# Editing a nanobody against a bacterial HD/PDEase domain-containing protein

Our target was a bacterial HD/PDEase domain-containing protein, possibly just one domain of it.

Target sequence: MDFGCAAYCPYAEQCVGDLPPELLAQKEDLLKDRVAIEMKRYFKNDFKRIGHASRVARYAERIGKKEKGNPAVVLAAAYLHDIGIHEAENKHGSTAAEFQETEGPPIAKSILVKLGAKEELIDEVCDIIAHHHHPRSGDSINFKIVYDSDLLENLDEKQKKKPMATEKLRGIIAKSFLTESGREMANEVLLGT

Starting nanobody, numbered sequentially along the chain: QVQLVESGGGLVQAGGSLKVSCAASGRNSFLPLMAWFRQAPGKEREFVSGIRFSGKAKYADSVKGRFTISRDNTKNTVSLQMDSLKPEDTAVYYCAASRYSSKNSYEPENYDYWGQGTQVTVSS

Folding the sequences together gives this model.
Amino acid sequence: MDFGCAAYCPYAEQCVGDLPPELLAQKEDLLKDRVAIEMKRYFKNDFKRIGHASRVARYAERIGKKEKGNPAVVLAAAYLHDIGIHEAENKHGSTAAEFQETEGPPIAKSILVKLGAKEELIDEVCDIIAHHHHPRSGDSINFKIVYDSDLLENLDEKQKKKPMATEKLRGIIAKSFLTESGREMANEVLLGT
Amino acid sequence: QVQLVESGGGLVQAGGSLKVSCAASGRNSFLPLMAWFRQAPGKEREFVSGIRFSGKAKYADSVKGRFTISRDNTKNTVSLQMDSLKPEDTAVYYCAASRYSSKNSYEPENYDYWGQGTQVTVSS
């Protein structure tokens, strides 16, 4: 019985619930890596989108630790948040947020199902993707982490192209970030403080 | 706004089967939770079955094993296959949808959008 789980069992799915806590944590780490691989496969040679998603995921990991988010949810959502961009362009002629938010969740679900993610994770990740540009009252800490991480990456990219005045940037950081850790990281990354 | 339109209701003999369907249309049509409720005359609207974007489904005890809910996320449709129908299943069946994944499926108050209903009548 105990000898048939995970590595030793042709029915590994039946055995997953018996895994020691340290092996379950390892499995959750593998999920994030597998999601990153599937995101890269989906975007193919769109290195801009791959790079953006990867940098957002790195911010999300750091902010998420401090905010005590769910790493599996946060990192999957961060890697997949822009997965709808190609379909938005193909179907609607636009990558506007509304179309990305419409097209992303079915693609993200397909990927997460393929990887064997739990239904609760799929539902939360898809909900985050569906609203990742439009915060709502009552959004979870996991949503807020991903939102702040994407905002930080977008601001960093913008600052490198066309820097805004320091005082304007301070106002944006104070007003637009949803978590304290997100604001702290934005100050560090964008302002060196 | 999302509009929900039911179809497929009708008259069926006890022991028979019927399928009702609901199509969602409109902007911002991500619907993390869709459900069927029913209301018999003189009774309150009651939960029948709900299904989440992931495909996770829940059923009222009175229909479990007889009804099967499914959804097509690309078309934003939800269907309810009703087998082994009983006269007590006679009701108007309403499609409902929530914009929030965090809501439980059982409470009518958790649903933002409602269809106009389709009649299901099960004769003896």

Every structure and binding outcome here is a computational prediction, with no experiment behind it.

## Around the target's D123 and D127

We began with R52H, in the binder's CDR2. According to the structural model, it greatly decreased binding compared with the starting design, our first reference. R52 had rested against the target's D123, whereas the histidine variant could not be placed reliably on the target. Histidine is shorter and mostly uncharged, so arginine's reach and charge probably mattered beside this acidic residue.

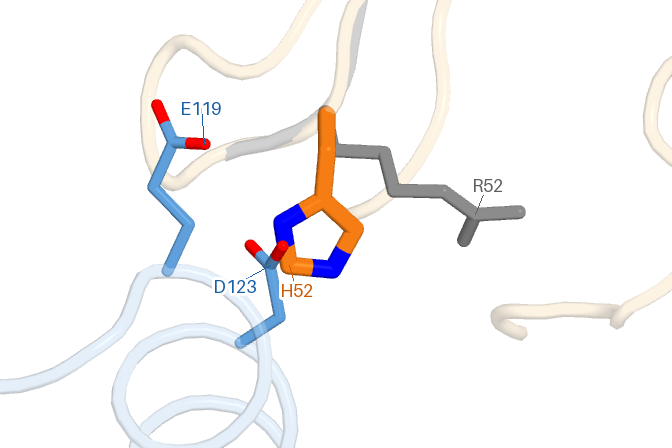
R52H near the target's E119 and D123, with the variant laid onto the earlier pose; in the close-ups, old side chains are gray, new ones orange and target residues blue. Here and below, any dashes link polar atoms that lie close in one sampled model; some don't hold up in repeat predictions, and the text doesn't count them.

Step two was K56R, also in CDR2, and the predicted verdict was an equivalent binder. The lysine had touched the target's E119 and formed a salt bridge with E120. Arginine touched both glutamates and made its bridge with D123 instead. With several carboxylates in reach, either long, positive side chain apparently served. K56 stayed.

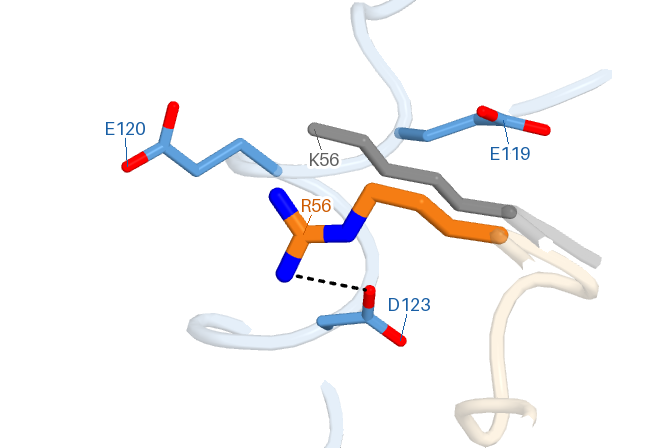
K56R beside the target's E119, E120 and D123.

Next, S101A in CDR3 rendered the binder neither more nor less potent in the prediction. Serine had hydrogen-bonded to the target's D127, and alanine kept the contact without the bond. That suggested the hydroxyl was worth little here, and the reference was unchanged.

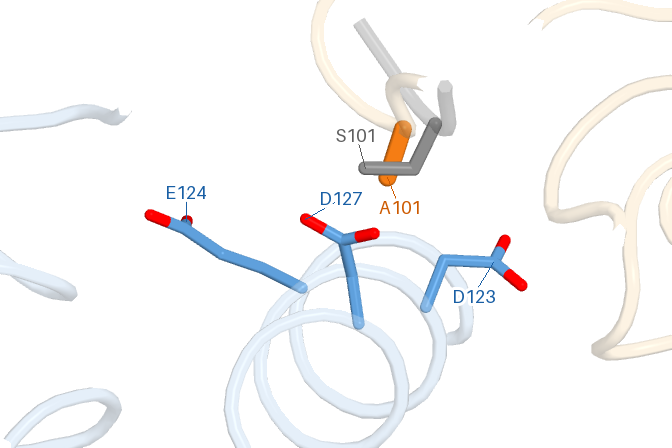
S101A with the target's D123, E124 and D127.

Step four combined R27Q in CDR1 with F53K and G55E in CDR2. Against the reference, its predicted binding was judged worse, and the binder took a different pose. R27's salt bridge to the target's E98 disappeared. F53 had lain against the target's P105, P106, K109 and C126, with backbone hydrogen bonds to K109 and D123, while K53 only grazed D123. Position 55 lost its faint contact with K109 and E119. Replacing a ring with a charge on a largely nonpolar surface was a plausible cause, but the three edits could not be separated.

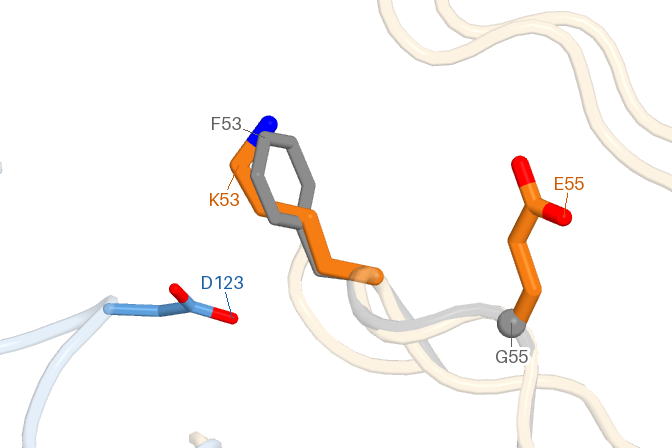
F53K and G55E near the target's D123, with the old binder laid onto the new pose.

## The loops and their neighboring positions

Then came P32A, in CDR1. According to the model, it increased binding, and it became the reference. Neither proline nor alanine touched the target consistently, although the binder's S101 gained a contact with the target's D123. Removing proline's backbone constraint may have let the loops settle differently; the contacts alone did not explain the gain.

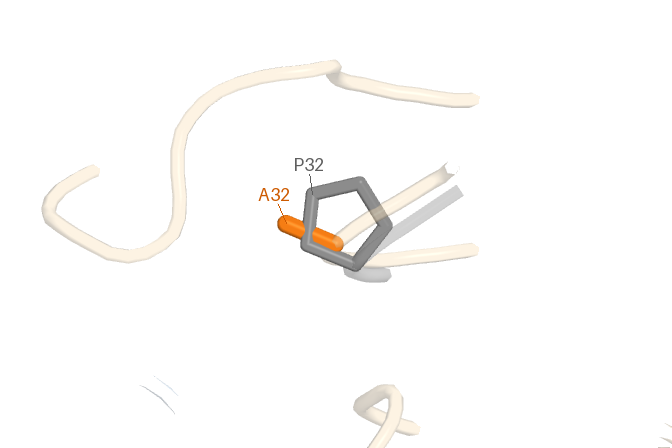
P32A, with no target residue close enough to be drawn.

For step six, S102Y in CDR3, the predicted verdict was an impaired binder. Neither residue had a lasting partner on the target. Nearby, the binder's R99 gained a backbone hydrogen bond to the target's H131, while S101 lost its contact with D123 and its hydrogen bond to D127. In this setting the large ring seemed to disturb the loop without making a contact of its own, and we left it behind.

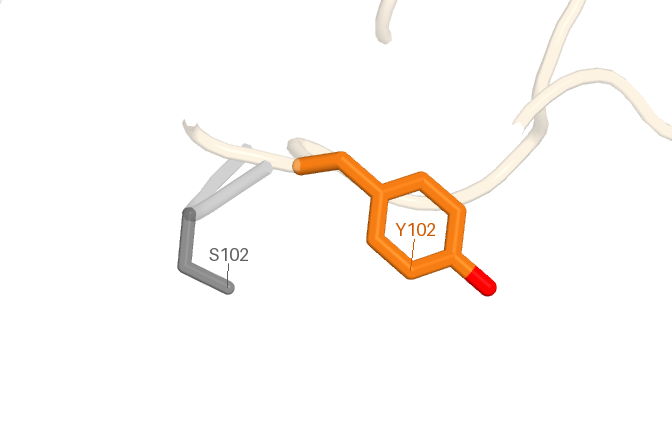
S102Y, with no target residue near enough to appear.

Step seven joined R52S and S54K in CDR2 with S101I in CDR3. In the prediction, they rendered the binder far less potent and changed its pose. Position 52 let go of the target's D123. S54 had nestled against E119 and I122, hydrogen-bonding to D123 through both backbone and side chain. K54 lost those bonds and formed a salt bridge with E119, but also brought its charge close to the target's K109. I101 touched E119 instead of D123 and D127. Together, the edits had dismantled much of the grip on D123.

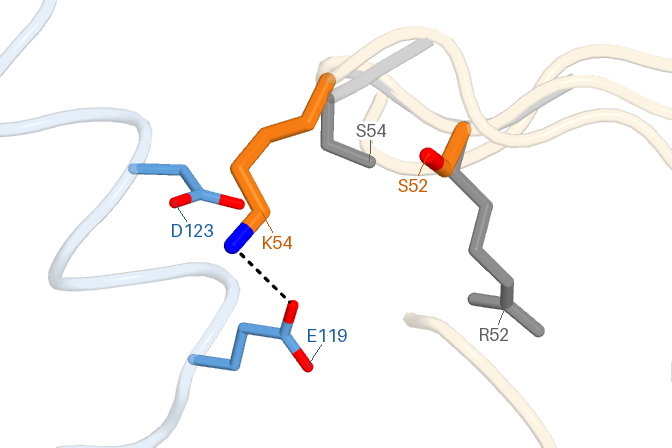
S54K and R52S near the target's E119 and D123, with the old binder laid onto the new pose.

The next variant carried R27M, S54I and R99S, one edit in each loop, and its predicted binding was judged far worse. M27 lost the bridge to the target's E98, while S99 kept the backbone hydrogen bond to R136. I54 touched K109, E119, I122 and D123 but made neither of serine's hydrogen bonds. The binder's R52 gained a salt bridge with D123, yet K56 lost its bridge to E120, and F53 and S101 lost hydrogen bonds to D123 and D127. One reading is that a bulky group at 54 unsettled the polar network, though that edit was not isolated.

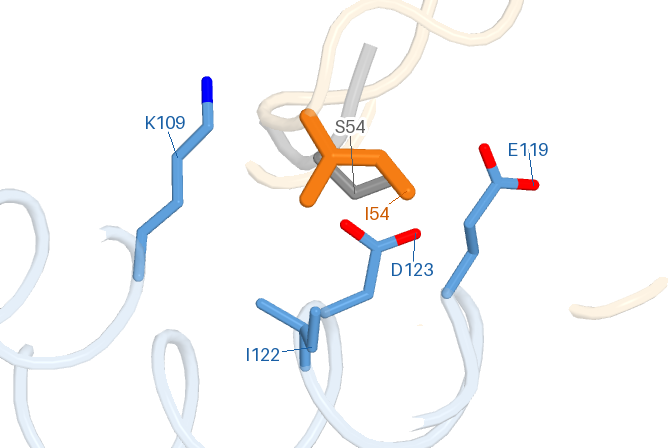
S54I among the target's K109, E119, I122 and D123.

Step nine brought F53L, S54A and R99E. According to the model, they sharply decreased binding, leaving no trustworthy pose. They removed the ring that lay on the target's prolines and the hydroxyl that bonded to D123, and reversed the charge of the residue whose backbone met R136. Any of these could have contributed, and the P32A design remained the reference.

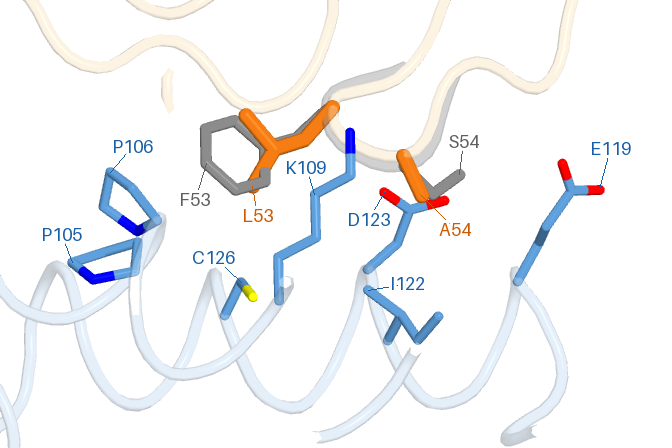
F53L and S54A laid onto the earlier pose, with target residues including P105, P106, K109, D123 and C126.

## The target's surface from P105 to R136

Step ten combined N28H and F30Y in CDR1 with S102Y in CDR3. The predicted verdict was an improved binder, and all three edits entered the reference. H28 gave up asparagine's slight touch on the target's T102. Y30 kept phenylalanine's contacts with P105, C126, D127 and A130, lost the one with H131, and added hydrogen bonds to D127's side chain and backbone. The binder's R99 and Y100 now engaged H131, while S101 lost its D123 contact and a hydrogen bond to D127.

This time Y102 hydrogen-bonded to the target's R136. The edit that had hurt alone was part of a gain, so its value may have depended on its neighbors. Y30's hydroxyl was another reasonable contributor, but no single edit could claim the credit.

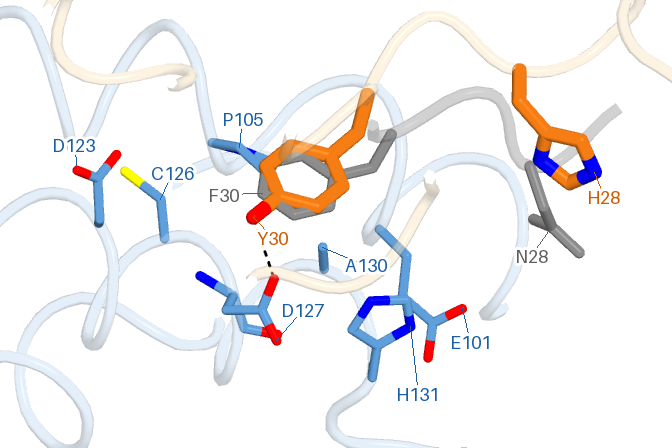
F30Y and N28H, with target residues including P105, C126, D127, A130 and H131.

R27Y in CDR1 and G55D in CDR2 followed, and they left the binder about as potent as before in the prediction. Y27 exchanged the salt bridge with the target's E98 for contact with E98 and F99. Where glycine had only brushed K109 and E119, D55 formed a salt bridge with K109. One bridge lost and another gained may have balanced out. Neither edit was kept at this step.

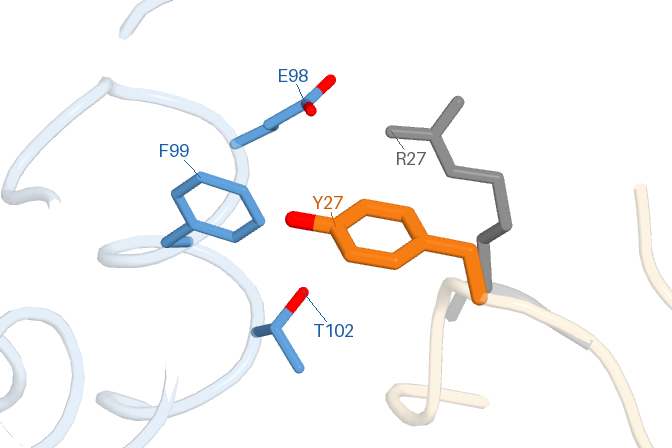
R27Y beside the target's E98, F99 and T102.

Step twelve paired Y30F with S54F. Its predicted binding was judged far worse, and the model found no dependable placement. Both edits removed a hydroxyl that had bonded to a target aspartate, D127 for position 30 and D123 for position 54. Earlier references had docked with F30, so suspicion fell mainly on the large ring at 54.

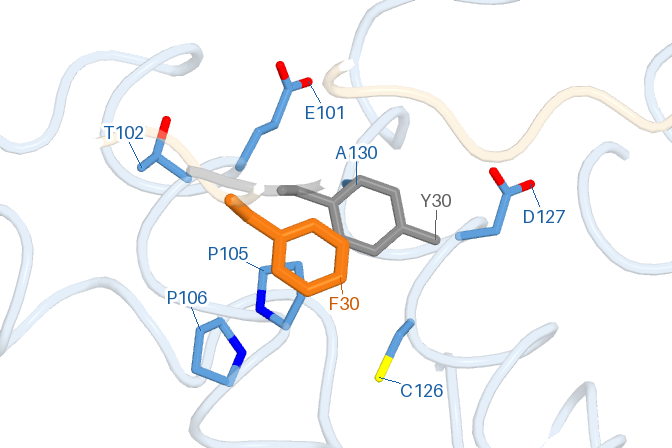
Y30F with target residues including P105, C126, D127 and A130.

Step thirteen was F53L by itself. According to the model, it greatly decreased binding, again without a reliable pose. Leucine is hydrophobic too, so being nonpolar was apparently not enough. Phenylalanine's broad, flat ring probably covered the target's P105, P106, K109 and C126 in a way that a smaller, branched side chain could not.

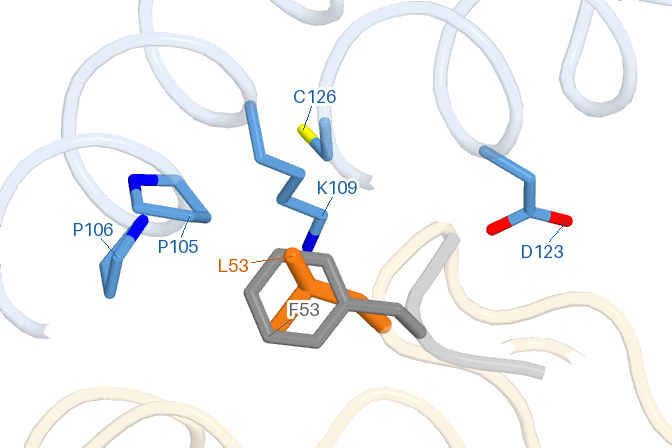
F53L with the target's P105, P106, K109, D123 and C126.

Next we had M34Q in CDR1 with G55D in CDR2. The predicted verdict was an improved binder, and the pair was carried forward. Position 34 made no steady contact with the target as either residue. D55 again replaced glycine's faint contact with a salt bridge to the target's K109, although the binder's framework residue R71 now sat near that same positive charge. An aspartate beside a lysine made chemical sense, but G55D was never tried alone, and Q34 may have acted indirectly.

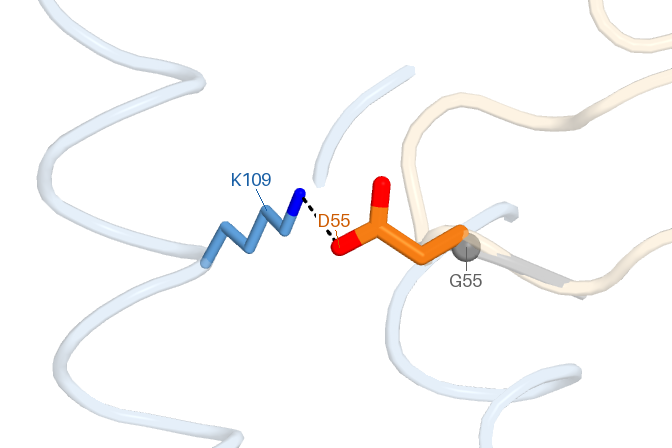
G55D beside the target's K109.

## CDR1, CDR3 and their partners

Step fifteen, S29N in CDR1, made the binder neither more nor less potent in the prediction. Serine had just skimmed the target's T102, and asparagine leaned on it more fully. That extra contact seemed to add little, so S29 stayed.

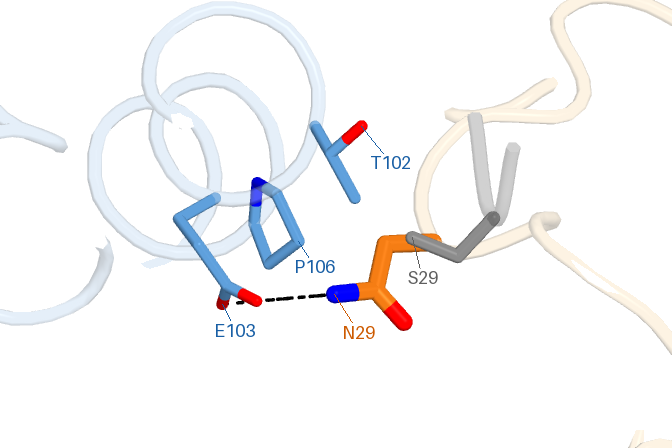
S29N near the target's T102, E103 and P106.

Y30T and Y102M came next, and predicted binding was judged far worse than the reference's. Of Y30's partners on the target, T30 kept only A130, losing P105, C126 and D127 while finding a hydrogen bond to the backbone of E101. M102 touched E124 instead of bonding to R136. The binder's Y100 also lost H131, though S101 gained a hydrogen bond to D123's backbone. The scattered new contacts apparently could not replace the two tyrosines.

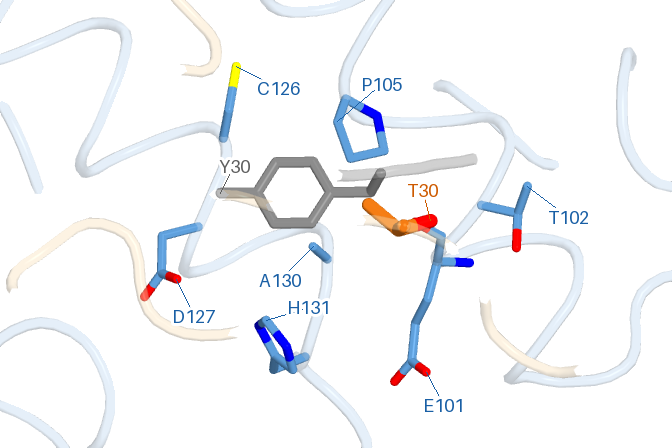
Y30T with target residues including E101, P105, C126, D127 and A130.

Step seventeen was Y100L, in CDR3. According to the model, it decreased binding by a large margin. Tyrosine had lain against both H131 and R136 of the target. Leucine reached only R136, and the binder's Y102 lost its hydrogen bond to that arginine. Aromatic rings pair well with the flat groups of histidine and arginine, and this one may also have held R136 in place for Y102.

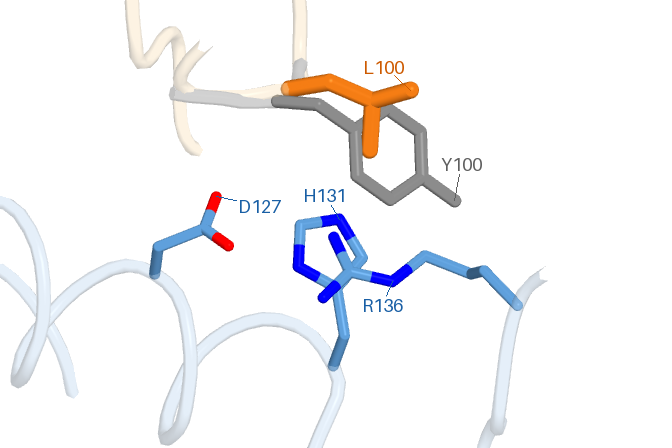
Y100L with the target's D127, H131 and R136.

For step eighteen, S29R with S54G, the predicted verdict was a severely impaired binder with no credible pose. Arginine put a long, charged side chain where serine had hardly met the target's T102. Glycine removed the hydroxyl that bonded to D123 and probably loosened CDR2. The result fitted the other substitutions at 54, but R29 could have shared the blame.

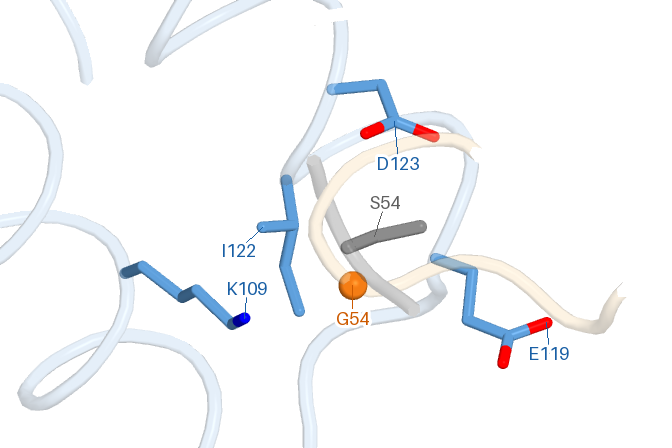
S29R's partner edit S54G, laid onto the earlier pose with the target's K109, E119, I122 and D123.

## What this target wants from a binder

The best design was the reference from step fourteen, carrying N28H, F30Y, P32A, M34Q, G55D and S102Y. It was predicted to bind far better than the start, with a confidently modelled interface.

Final sequence: QVQLVESGGGLVQAGGSLKVSCAASGRHSYLALQAWFRQAPGKEREFVSGIRFSDKAKYADSVKGRFTISRDNTKNTVSLQMDSLKPEDTAVYYCAASRYSYKNSYEPENYDYWGQGTQVTVSS

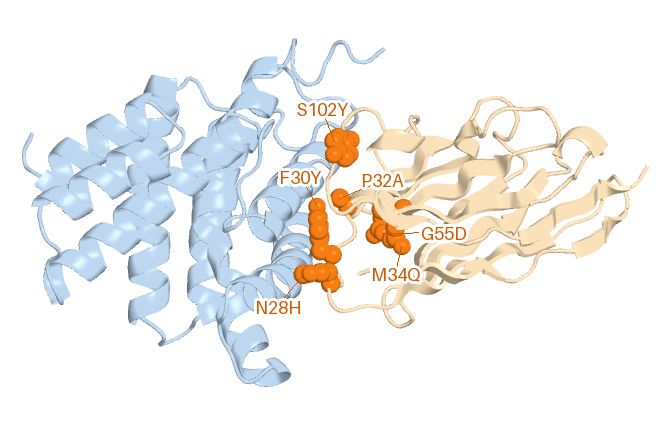
The whole final complex, with the target in pale blue, the binder in pale orange and the side chains that differ from the start as orange spheres.

The predictions favored aromatic rings on a mostly helical site: F53 over the target's P105, P106, K109 and C126, and Y100 against H131 and the loop residue R136. Leucine was a poor substitute at either position. The binder's Y30 covered P105, C126 and A130 while bonding to D127, and Y102 bonded to R136, though its worth appeared to depend on context.

Around the target's E119, E120 and D123, the predictions favored arginine at binder position 52, lysine or arginine at 56, and a small hydrogen-bonding serine at 54. Every variant that replaced S54 fared far worse in the model, although each carried other edits too. An aspartate at 55 complemented the target's K109. Positions 29 and 101 tolerated modest changes, and alanine at 32 helped without touching the target.

What the predictions argued against was shrinking those rings, removing the charge at 52, or trading the hydrogen bonds to D123 for bulk.